# Side-chain chemistry at a nanobody–monooxygenase interface

The starting design was a nanobody modelled against an archaeal antibiotic biosynthesis monooxygenase, resting its three CDR loops on a strand, an adjoining loop and nearby helical residues. All structures and binding effects described here were computed, and none was measured. Numbering is sequential along each chain and follows no antibody scheme.

Target sequence: MTITLIATMSIREGMMEDAKKALKEGVPKVLANEPGLLEYSPHTVGGKGNENLIIFYEIYKDQEAQKIHGENQRKFDFMHTFGRYVDRNVPVDFKFCSKIL

Starting nanobody: QVQLQESGGGLVQAGGSLRLSCAASGRTSSINYMGWFRQAPGKEREFVAAVDTGFGWTYNADSVKGRFTISRDNAKNTVSLQMNSLKPEDTAVYYCAAGTSSGLSSDDYAYWGQGTQVTVSS

Co-folded model of the target and the binder:
């Protein structure tokens, strides 16, 4: 059974372009290295007041794929470099989701 | 169901250090945050520190920044709170907490330990 996760984070003021650059370089490498990660796509958020938000839409094949992604995320420099642009004073919002259809 | 077990509380003199530990067991796969809250007599429970289980990023209350460090050991289900430069106002019951929500409010945490007393004497 697949696992759907939506993660929302705030980017530090003035750092959104740097964050986007890091994501453009890093996300394809994560996808290429993790066949069980079915969806891994960062998005900007429209609307006034949302200028510094990034939402990751993530779908894992199963719990093993989710575990592998977590281990890789902590091991690889991508999250270290991208993480520099995240406002660490705002906790990441994690929501596990279930499809209705 | 998640069970949390604190350890490491005790009596320490002002300026001293203490390390708290919390072990989580049970269905831990959907836990996104583990952290510490404290409650002094006659006061509301307040946030101390948390670590997210995704990135391993840490969050500290302003009152303890620079003095307390939360960490997760190599086993993902255990967190510790290193408390340095302790002050008498740090005296409280310290609770380990775990949750699936992103907040730093006690309302964002579904699972709680029984608490461990920390007493800081002058």
């Amino acid at each position: 059974m697949t696992i759907t996760l939506i993660a929302t984070m705030s980017i530090r003021e003035g750092m959104m372009e740097d964050a986007k650059k890091a994501l453009k370089e890093g996300v394809p490498k994560v996808l290429a290295n993790e066949p069980g990660l079915l969806e891994y796509s960062p998005h900007t958020v429209g609307g006034k007041g949302n200028e510094n938000l990034i939402i990751f839409y993530e779908i894992y094949k199963d719990q093993e794929a989710q575990k592998i992604h977590g281990e890789n995320q902590r091991k690889f420099d991508f999250m270290h470099t991208f993480g520099r642009y995240v406002d660490r004073n705002v906790p990441v919002d994690f929501k596990f989701c279930s499809k209705i259809l | 169901q998640v069970q949390l077990q604190e350890s490491g509380g005790g009596l320490v003199q002002a300026g001293g250090s203490l390390r708290l530990s919390c072990a989580a067991s049970g269905r831990t796969s959907s836990i996104n945050y583990m952290g510490w809250f404290r409650q002094a007599p006659g006061k509301e429970r307040e946030f101390v520190a948390a670590v997210d289980t995704g990135f391993g990023w840490t969050y500290n209350a302003d009152s303890v920044k620079g003095r307390f460090t939360i960490s997760r050991d190599n086993a993902k289900n255990t967190v510790s709170l290193q408390m340095n430069s302790l002050k008498p106002e740090d005296t409280a019951v310290y609770y380990c907490a775990a949750g699936t929500s992103s907040g730093l409010s006690s309302d964002d945490y579904a699972y709680w330990g029984q608490g461990t007393q920390v007493t800081v004497s002058s």

In CDR1, Ser30, Asn32 and Tyr33 covered the target's Pro91, Phe94 and Phe96. In CDR2, Phe55 and Trp57 occupied a largely nonpolar patch around target Met9, Met79, Val86 and Val92, with binder Tyr59 alongside. In CDR3, Ser102 and Leu104 met target Asp93 and Pro91, respectively.

## CDR2 and the base of CDR3

Carrying the mutation of tryptophan 57 to glutamine, the binder was predicted to bind less well than the starting design. The indole had lain against target Gly83, Val86, Arg88 and Val92. The variant could not be placed reliably, but a smaller, polar amide would plausibly cover this surface poorly.

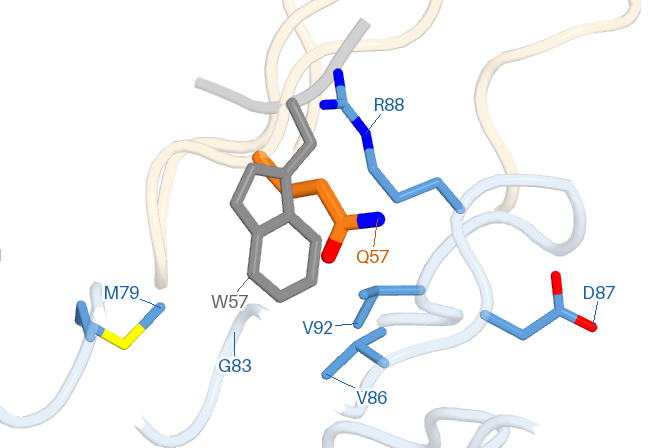
Tryptophan 57 to glutamine, with the old side chain in gray, the new in orange, and target residues including Val86, Arg88 and Val92 in blue. Here and below, any dashes link polar atoms that lie close in one sampled model; the text follows the consensus of the predictions, so the two can differ.

Predicted binding by the variant combining aspartate 52 to leucine and phenylalanine 55 to histidine trailed that of the starting design. Binder Asp52 had touched target Phe94, while Phe55 had contacted target Met9, Gln73, Met79, Val92 and Phe94. No dependable binding mode emerged. Histidine may have been too polar for these surroundings, although the two mutations could not be separated.

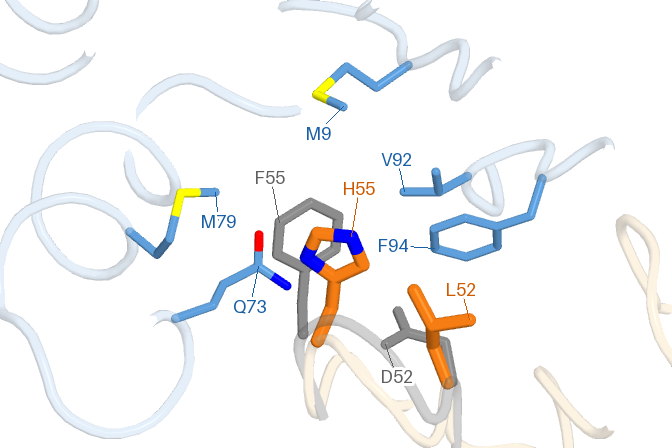
Aspartate 52 to leucine and phenylalanine 55 to histidine, laid onto the earlier pose near target Met9, Met79 and Phe94.

Mutating glycine 54 to serine kept computed binding about steady. The glycine backbone had hydrogen-bonded to target Gln73, whereas serine lay against target Phe94, apparently an even exchange.

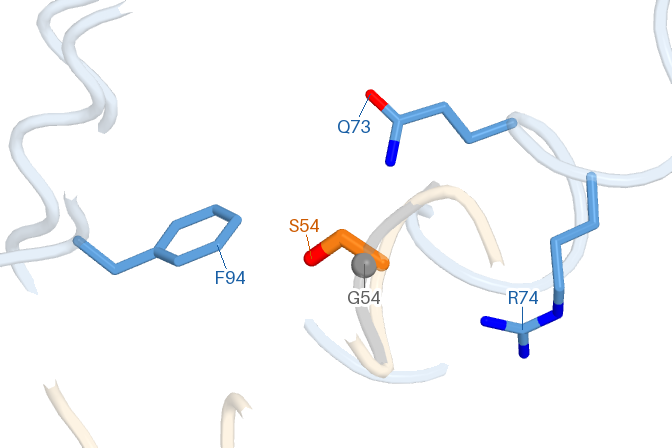
Glycine 54 to serine, with target Gln73, Arg74 and Phe94.

Threonine 100 to phenylalanine left modelled binding essentially unchanged. Both side chains only grazed target Phe94, so the ring found little to cover. The starting design remained the best so far.

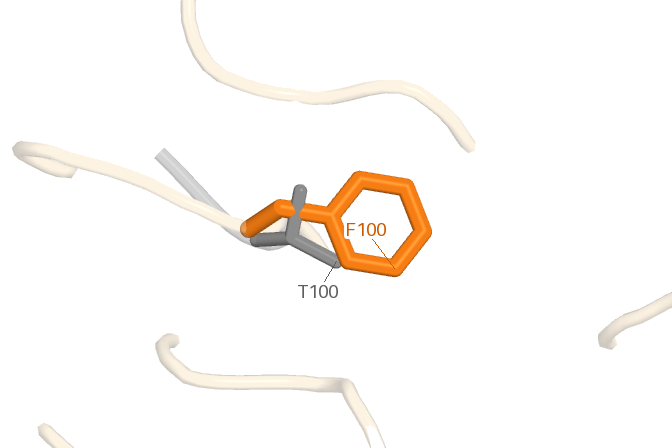
Threonine 100 to phenylalanine, with no target residue close enough to be drawn.

## The Phe94 strand of the target and its surroundings

For asparagine 32 to leucine, the predicted effect on binding was strongly positive. Leucine contacted the same target rings, Phe94 and Phe96, and a hydrocarbon probably suited them better than an amide, which is costly to strip of water. Elsewhere, binder Phe55 left target Gln73 and reached Ala7 and Phe56, and binder Trp57 reached target Met9. Hydrogen bonds to target Arg74 and Asp93 were lost. This variant became the best design so far.

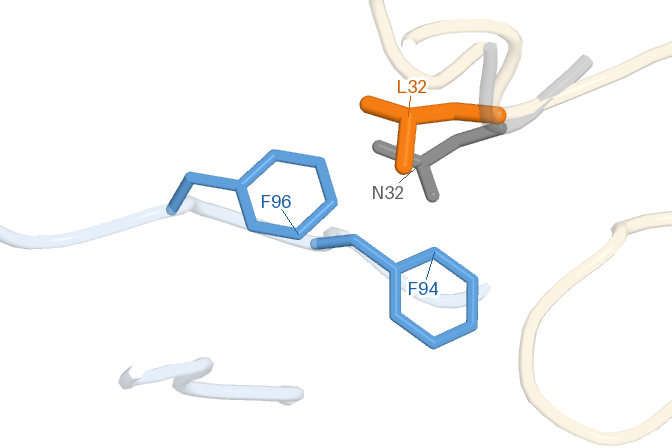
Asparagine 32 to leucine, with target Phe94 and Phe96.

With tyrosine 59 mutated to arginine, the binder was predicted to be severely impaired relative to the best design so far. The tyrosine had rested on target Arg88 and Pro91 and hydrogen-bonded to the Val92 backbone. The variant's position was uncertain, but losing the ring and placing a positive charge beside target Arg88 could both have contributed.

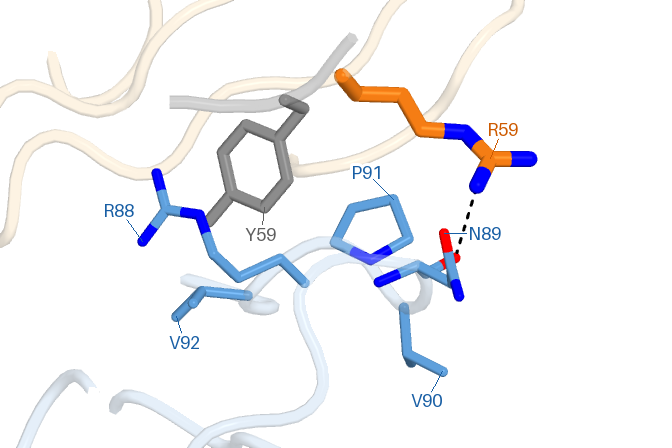
Tyrosine 59 to arginine, with target Arg88, Pro91 and Val92.

Computed binding by the variant carrying phenylalanine 55 to tyrosine and leucine 104 to methionine fell far behind that of the best design so far. Methionine retained leucine's contact with target Pro91, while tyrosine lost target Ala7 and Phe56 and touched Gln73 instead. Binder Ser102 also traded a hydrogen bond to the target's Phe94 backbone for one to Asp93. The added hydroxyl may have fitted the pocket poorly, but neither mutation was tested alone.

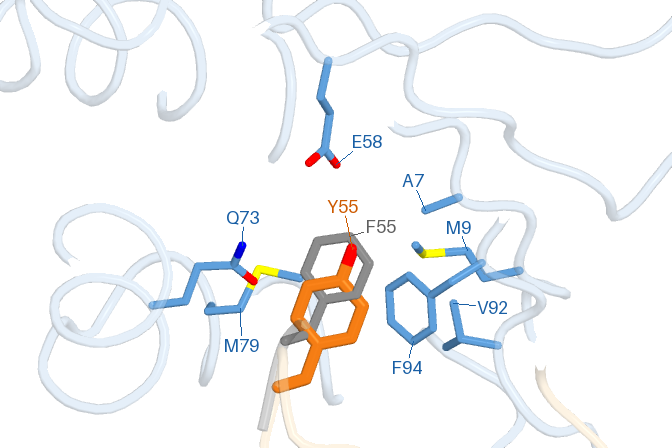
Phenylalanine 55 to tyrosine, with target residues including Ala7, Met9, Gln73 and Phe94.

Changing isoleucine 31 to leucine held predicted binding roughly level. Neither residue kept a persistent contact with the target, and the design with Leu32 as its only mutation was retained.

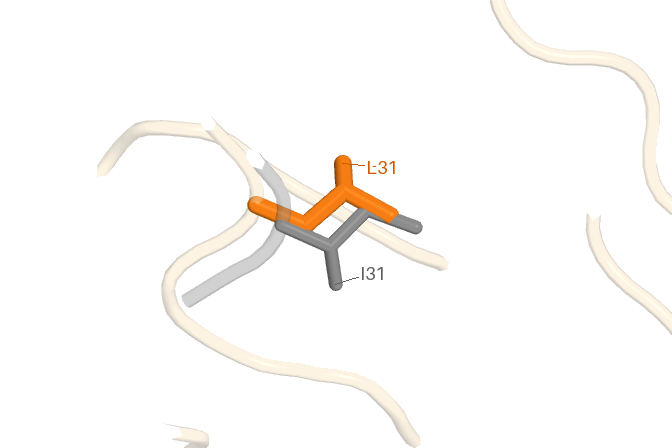
Isoleucine 31 to leucine, with no target residue near enough to be shown.

## The aromatic residues of CDR2

Tryptophan 57 to phenylalanine greatly strengthened predicted binding. The smaller ring gave up target Met9 and Met79 but kept Phe82, Gly83, Val86, Arg88 and Val92, and binder Asn74 gained a hydrogen bond to the target's Gly70 backbone. Since glutamine had fared poorly here, the site appeared to favor a nonpolar ring, with phenyl perhaps seating more easily than indole. Phe57 joined Leu32 in the best design so far.

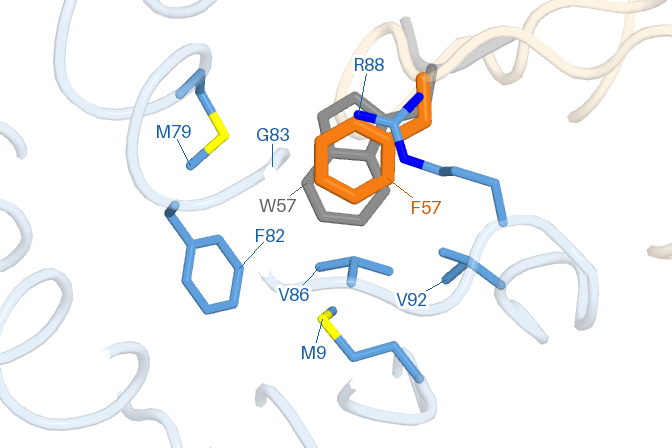
Tryptophan 57 to phenylalanine, with target residues including Phe82, Val86, Arg88 and Val92.

The computed outlook for phenylalanine 55 to leucine was strongly negative. Leucine still touched target Met79, Val92 and Phe94 but no longer reached Ala7, Met9 or Phe56. The hydrogen bond to target Gly70 disappeared, and binder Arg72 came close to the like-charged target Arg74. Nonpolar character alone seemed insufficient without the reach of the ring.

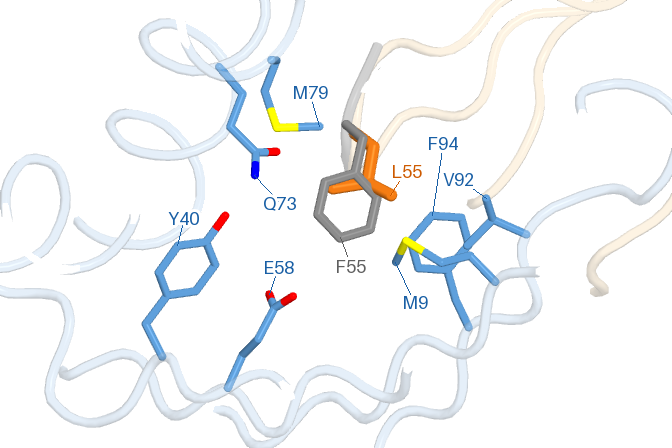
Phenylalanine 55 to leucine, with target residues including Met9, Met79, Val92 and Phe94.

Carrying tyrosine 59 to isoleucine, the binder was expected to bind far more weakly than the best design so far. Isoleucine kept target Pro91 but lost Arg88 and the hydrogen bond to the Val92 backbone, and the backbone of binder Thr58 no longer bonded to target Arg88. Together with the arginine variant, this suggested that tyrosine's combination of a flat ring and a hydroxyl mattered.

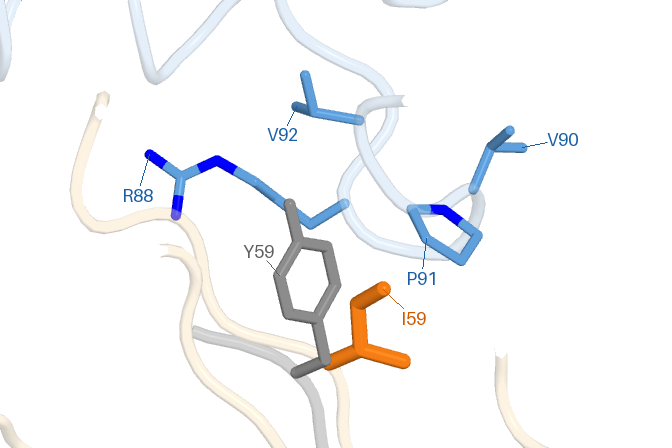
Tyrosine 59 to isoleucine, with target Arg88, Val90, Pro91 and Val92.

Modelled binding by the variant pairing phenylalanine 55 to tyrosine with phenylalanine 57 to tryptophan fell short of the best design so far. Tyr55 hydrogen-bonded to target Glu58 but lost Phe56 and Met79, while Trp57 exchanged target Phe82 and Gly83 for Met9 and Met79. Restoring tryptophan reversed an earlier predicted gain, so the decline could not be assigned to tyrosine. Both phenylalanines were kept.

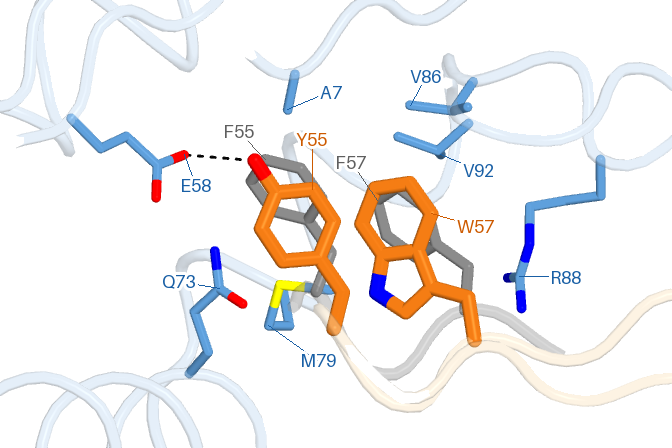
Phenylalanine 55 to tyrosine and phenylalanine 57 to tryptophan, with target residues including Glu58, Met79 and Val86.

## The target surface from Asn89 to Phe96

Together, glycine 54 to isoleucine and leucine 104 to phenylalanine raised predicted binding. Glycine had by now only brushed the target, whereas Ile54 lay against target Phe94 and Phe96 and hydrogen-bonded to Gln73 through its backbone. Phe104 extended leucine's contact with target Pro91 to Asn89 and Val90. The added coverage plausibly outweighed lost contacts with target Phe56 and Phe82, though each mutation's share was unknown. Both were carried into the best design so far.

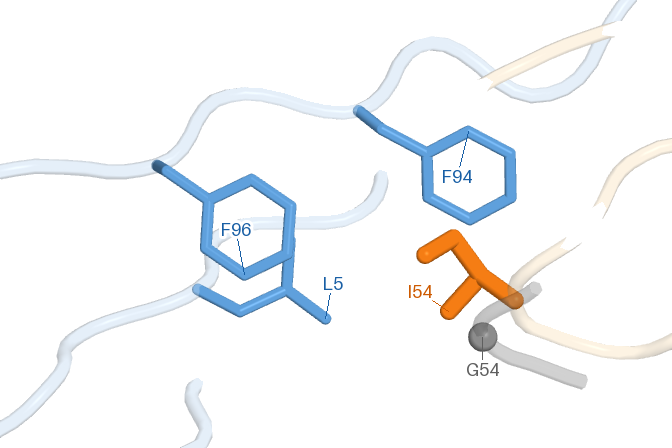
Glycine 54 to isoleucine, with target Leu5, Phe94 and Phe96.

Isoleucine 54 to asparagine, combined with phenylalanine 104 to valine, weakened computed binding. The binder shifted, and Asn54 formed hydrogen bonds to target Glu58 and Tyr60 while losing Phe96 and the bond to Gln73. Val104 reached only target Pro91, and binder Lys65 lost its hydrogen bond to target Asn89. The new polar contacts apparently did not compensate for these combined losses.

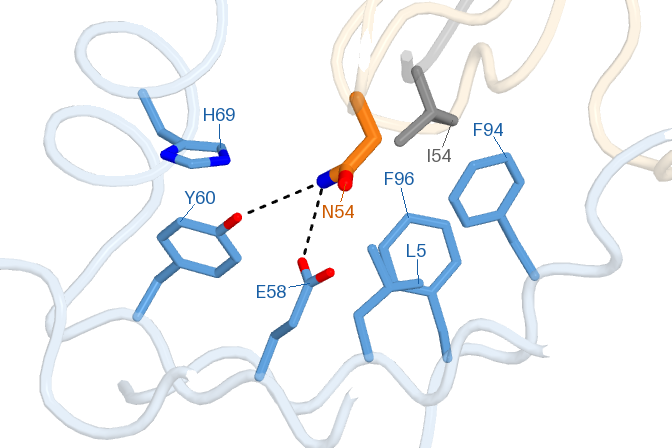
Isoleucine 54 to asparagine, with target residues including Glu58, Tyr60, Phe94 and Phe96.

For glycine 103 to valine, the predicted effect was sharply unfavorable. Valine pressed against target Pro91, which glycine had only skimmed, but binder Leu32 and Ile54 both lost target Phe96. A branched side chain may have nudged the binder out of position or constrained a loop that needed glycine's flexibility.

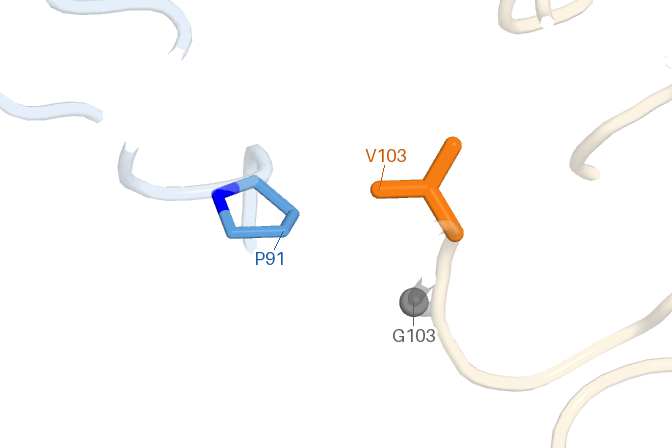
Glycine 103 to valine beside target Pro91, with the earlier binder laid onto the new pose.

With tyrosine 33 mutated to histidine, predicted binding was much poorer than for the best design so far. Histidine still touched target Phe94 but lost the hydrogen bond to the Val92 backbone, probably because it was too short. Binder Tyr59 took up a bond to that backbone, but Ser102 lost its bond to the target's Phe94 backbone.

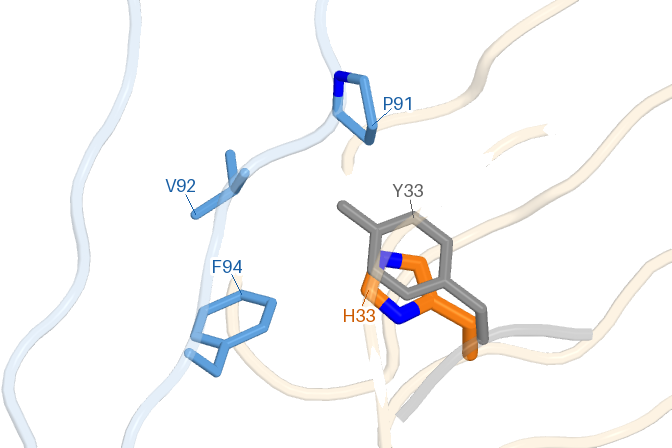
Tyrosine 33 to histidine, with target Pro91, Val92 and Phe94.

Modelled binding by the serine 102 to aspartate variant lagged far behind that of the best design so far. Serine had hydrogen-bonded to the backbone of target Val92 and Phe94. Aspartate contacted target Pro91 and Val92 without those bonds and brought a negative charge close to target Asp93. Repulsion and the missing hydroxyl probably both contributed.

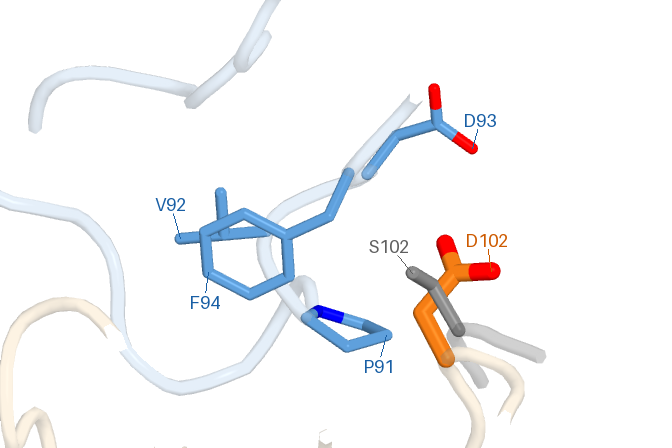
Serine 102 to aspartate, with target Pro91, Val92, Asp93 and Phe94.

## The interface as a whole

The best design overall carried Leu32, Ile54, Phe57 and Phe104. Its interface was modelled with confidence, and its predicted binding far exceeded that of the starting design.

Final nanobody: QVQLQESGGGLVQAGGSLRLSCAASGRTSSILYMGWFRQAPGKEREFVAAVDTIFGFTYNADSVKGRFTISRDNAKNTVSLQMNSLKPEDTAVYYCAAGTSSGFSSDDYAYWGQGTQVTVSS

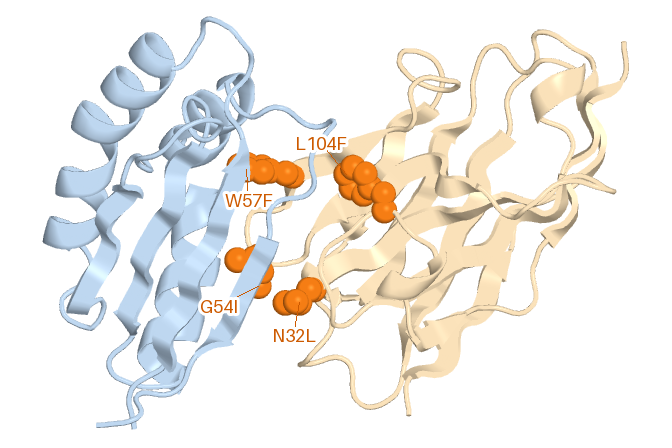
The final complex, with the target in pale blue, the binder in pale orange and the side chains that differ from the start as orange spheres.

The predictions favored nonpolar coverage of this target, supported by hydrogen bonds to its backbone. Target Phe94 and Phe96 were best matched by leucine at binder position 32. The pocket around target Ala7, Met9 and Met79 favored phenylalanine at binder position 55, and the surface around target Val86 and Arg88 favored another at 57. Ile54 and Phe104 extended the coverage, though they were supported only as a pair. Binder Tyr33 and Ser102 supplied hydroxyls to the backbone of the target's strand, while Tyr59 rested on target Arg88 and Gly103 left room beside target Pro91.

The predictions argued against shortening the side chains at binder positions 33, 55 and 59, placing a polar amide at 57, adding bulk at 103, or setting like charges beside target Arg88 and Asp93. The mutations tried at binder positions 31 and 100, which scarcely met the target, offered no predicted benefit.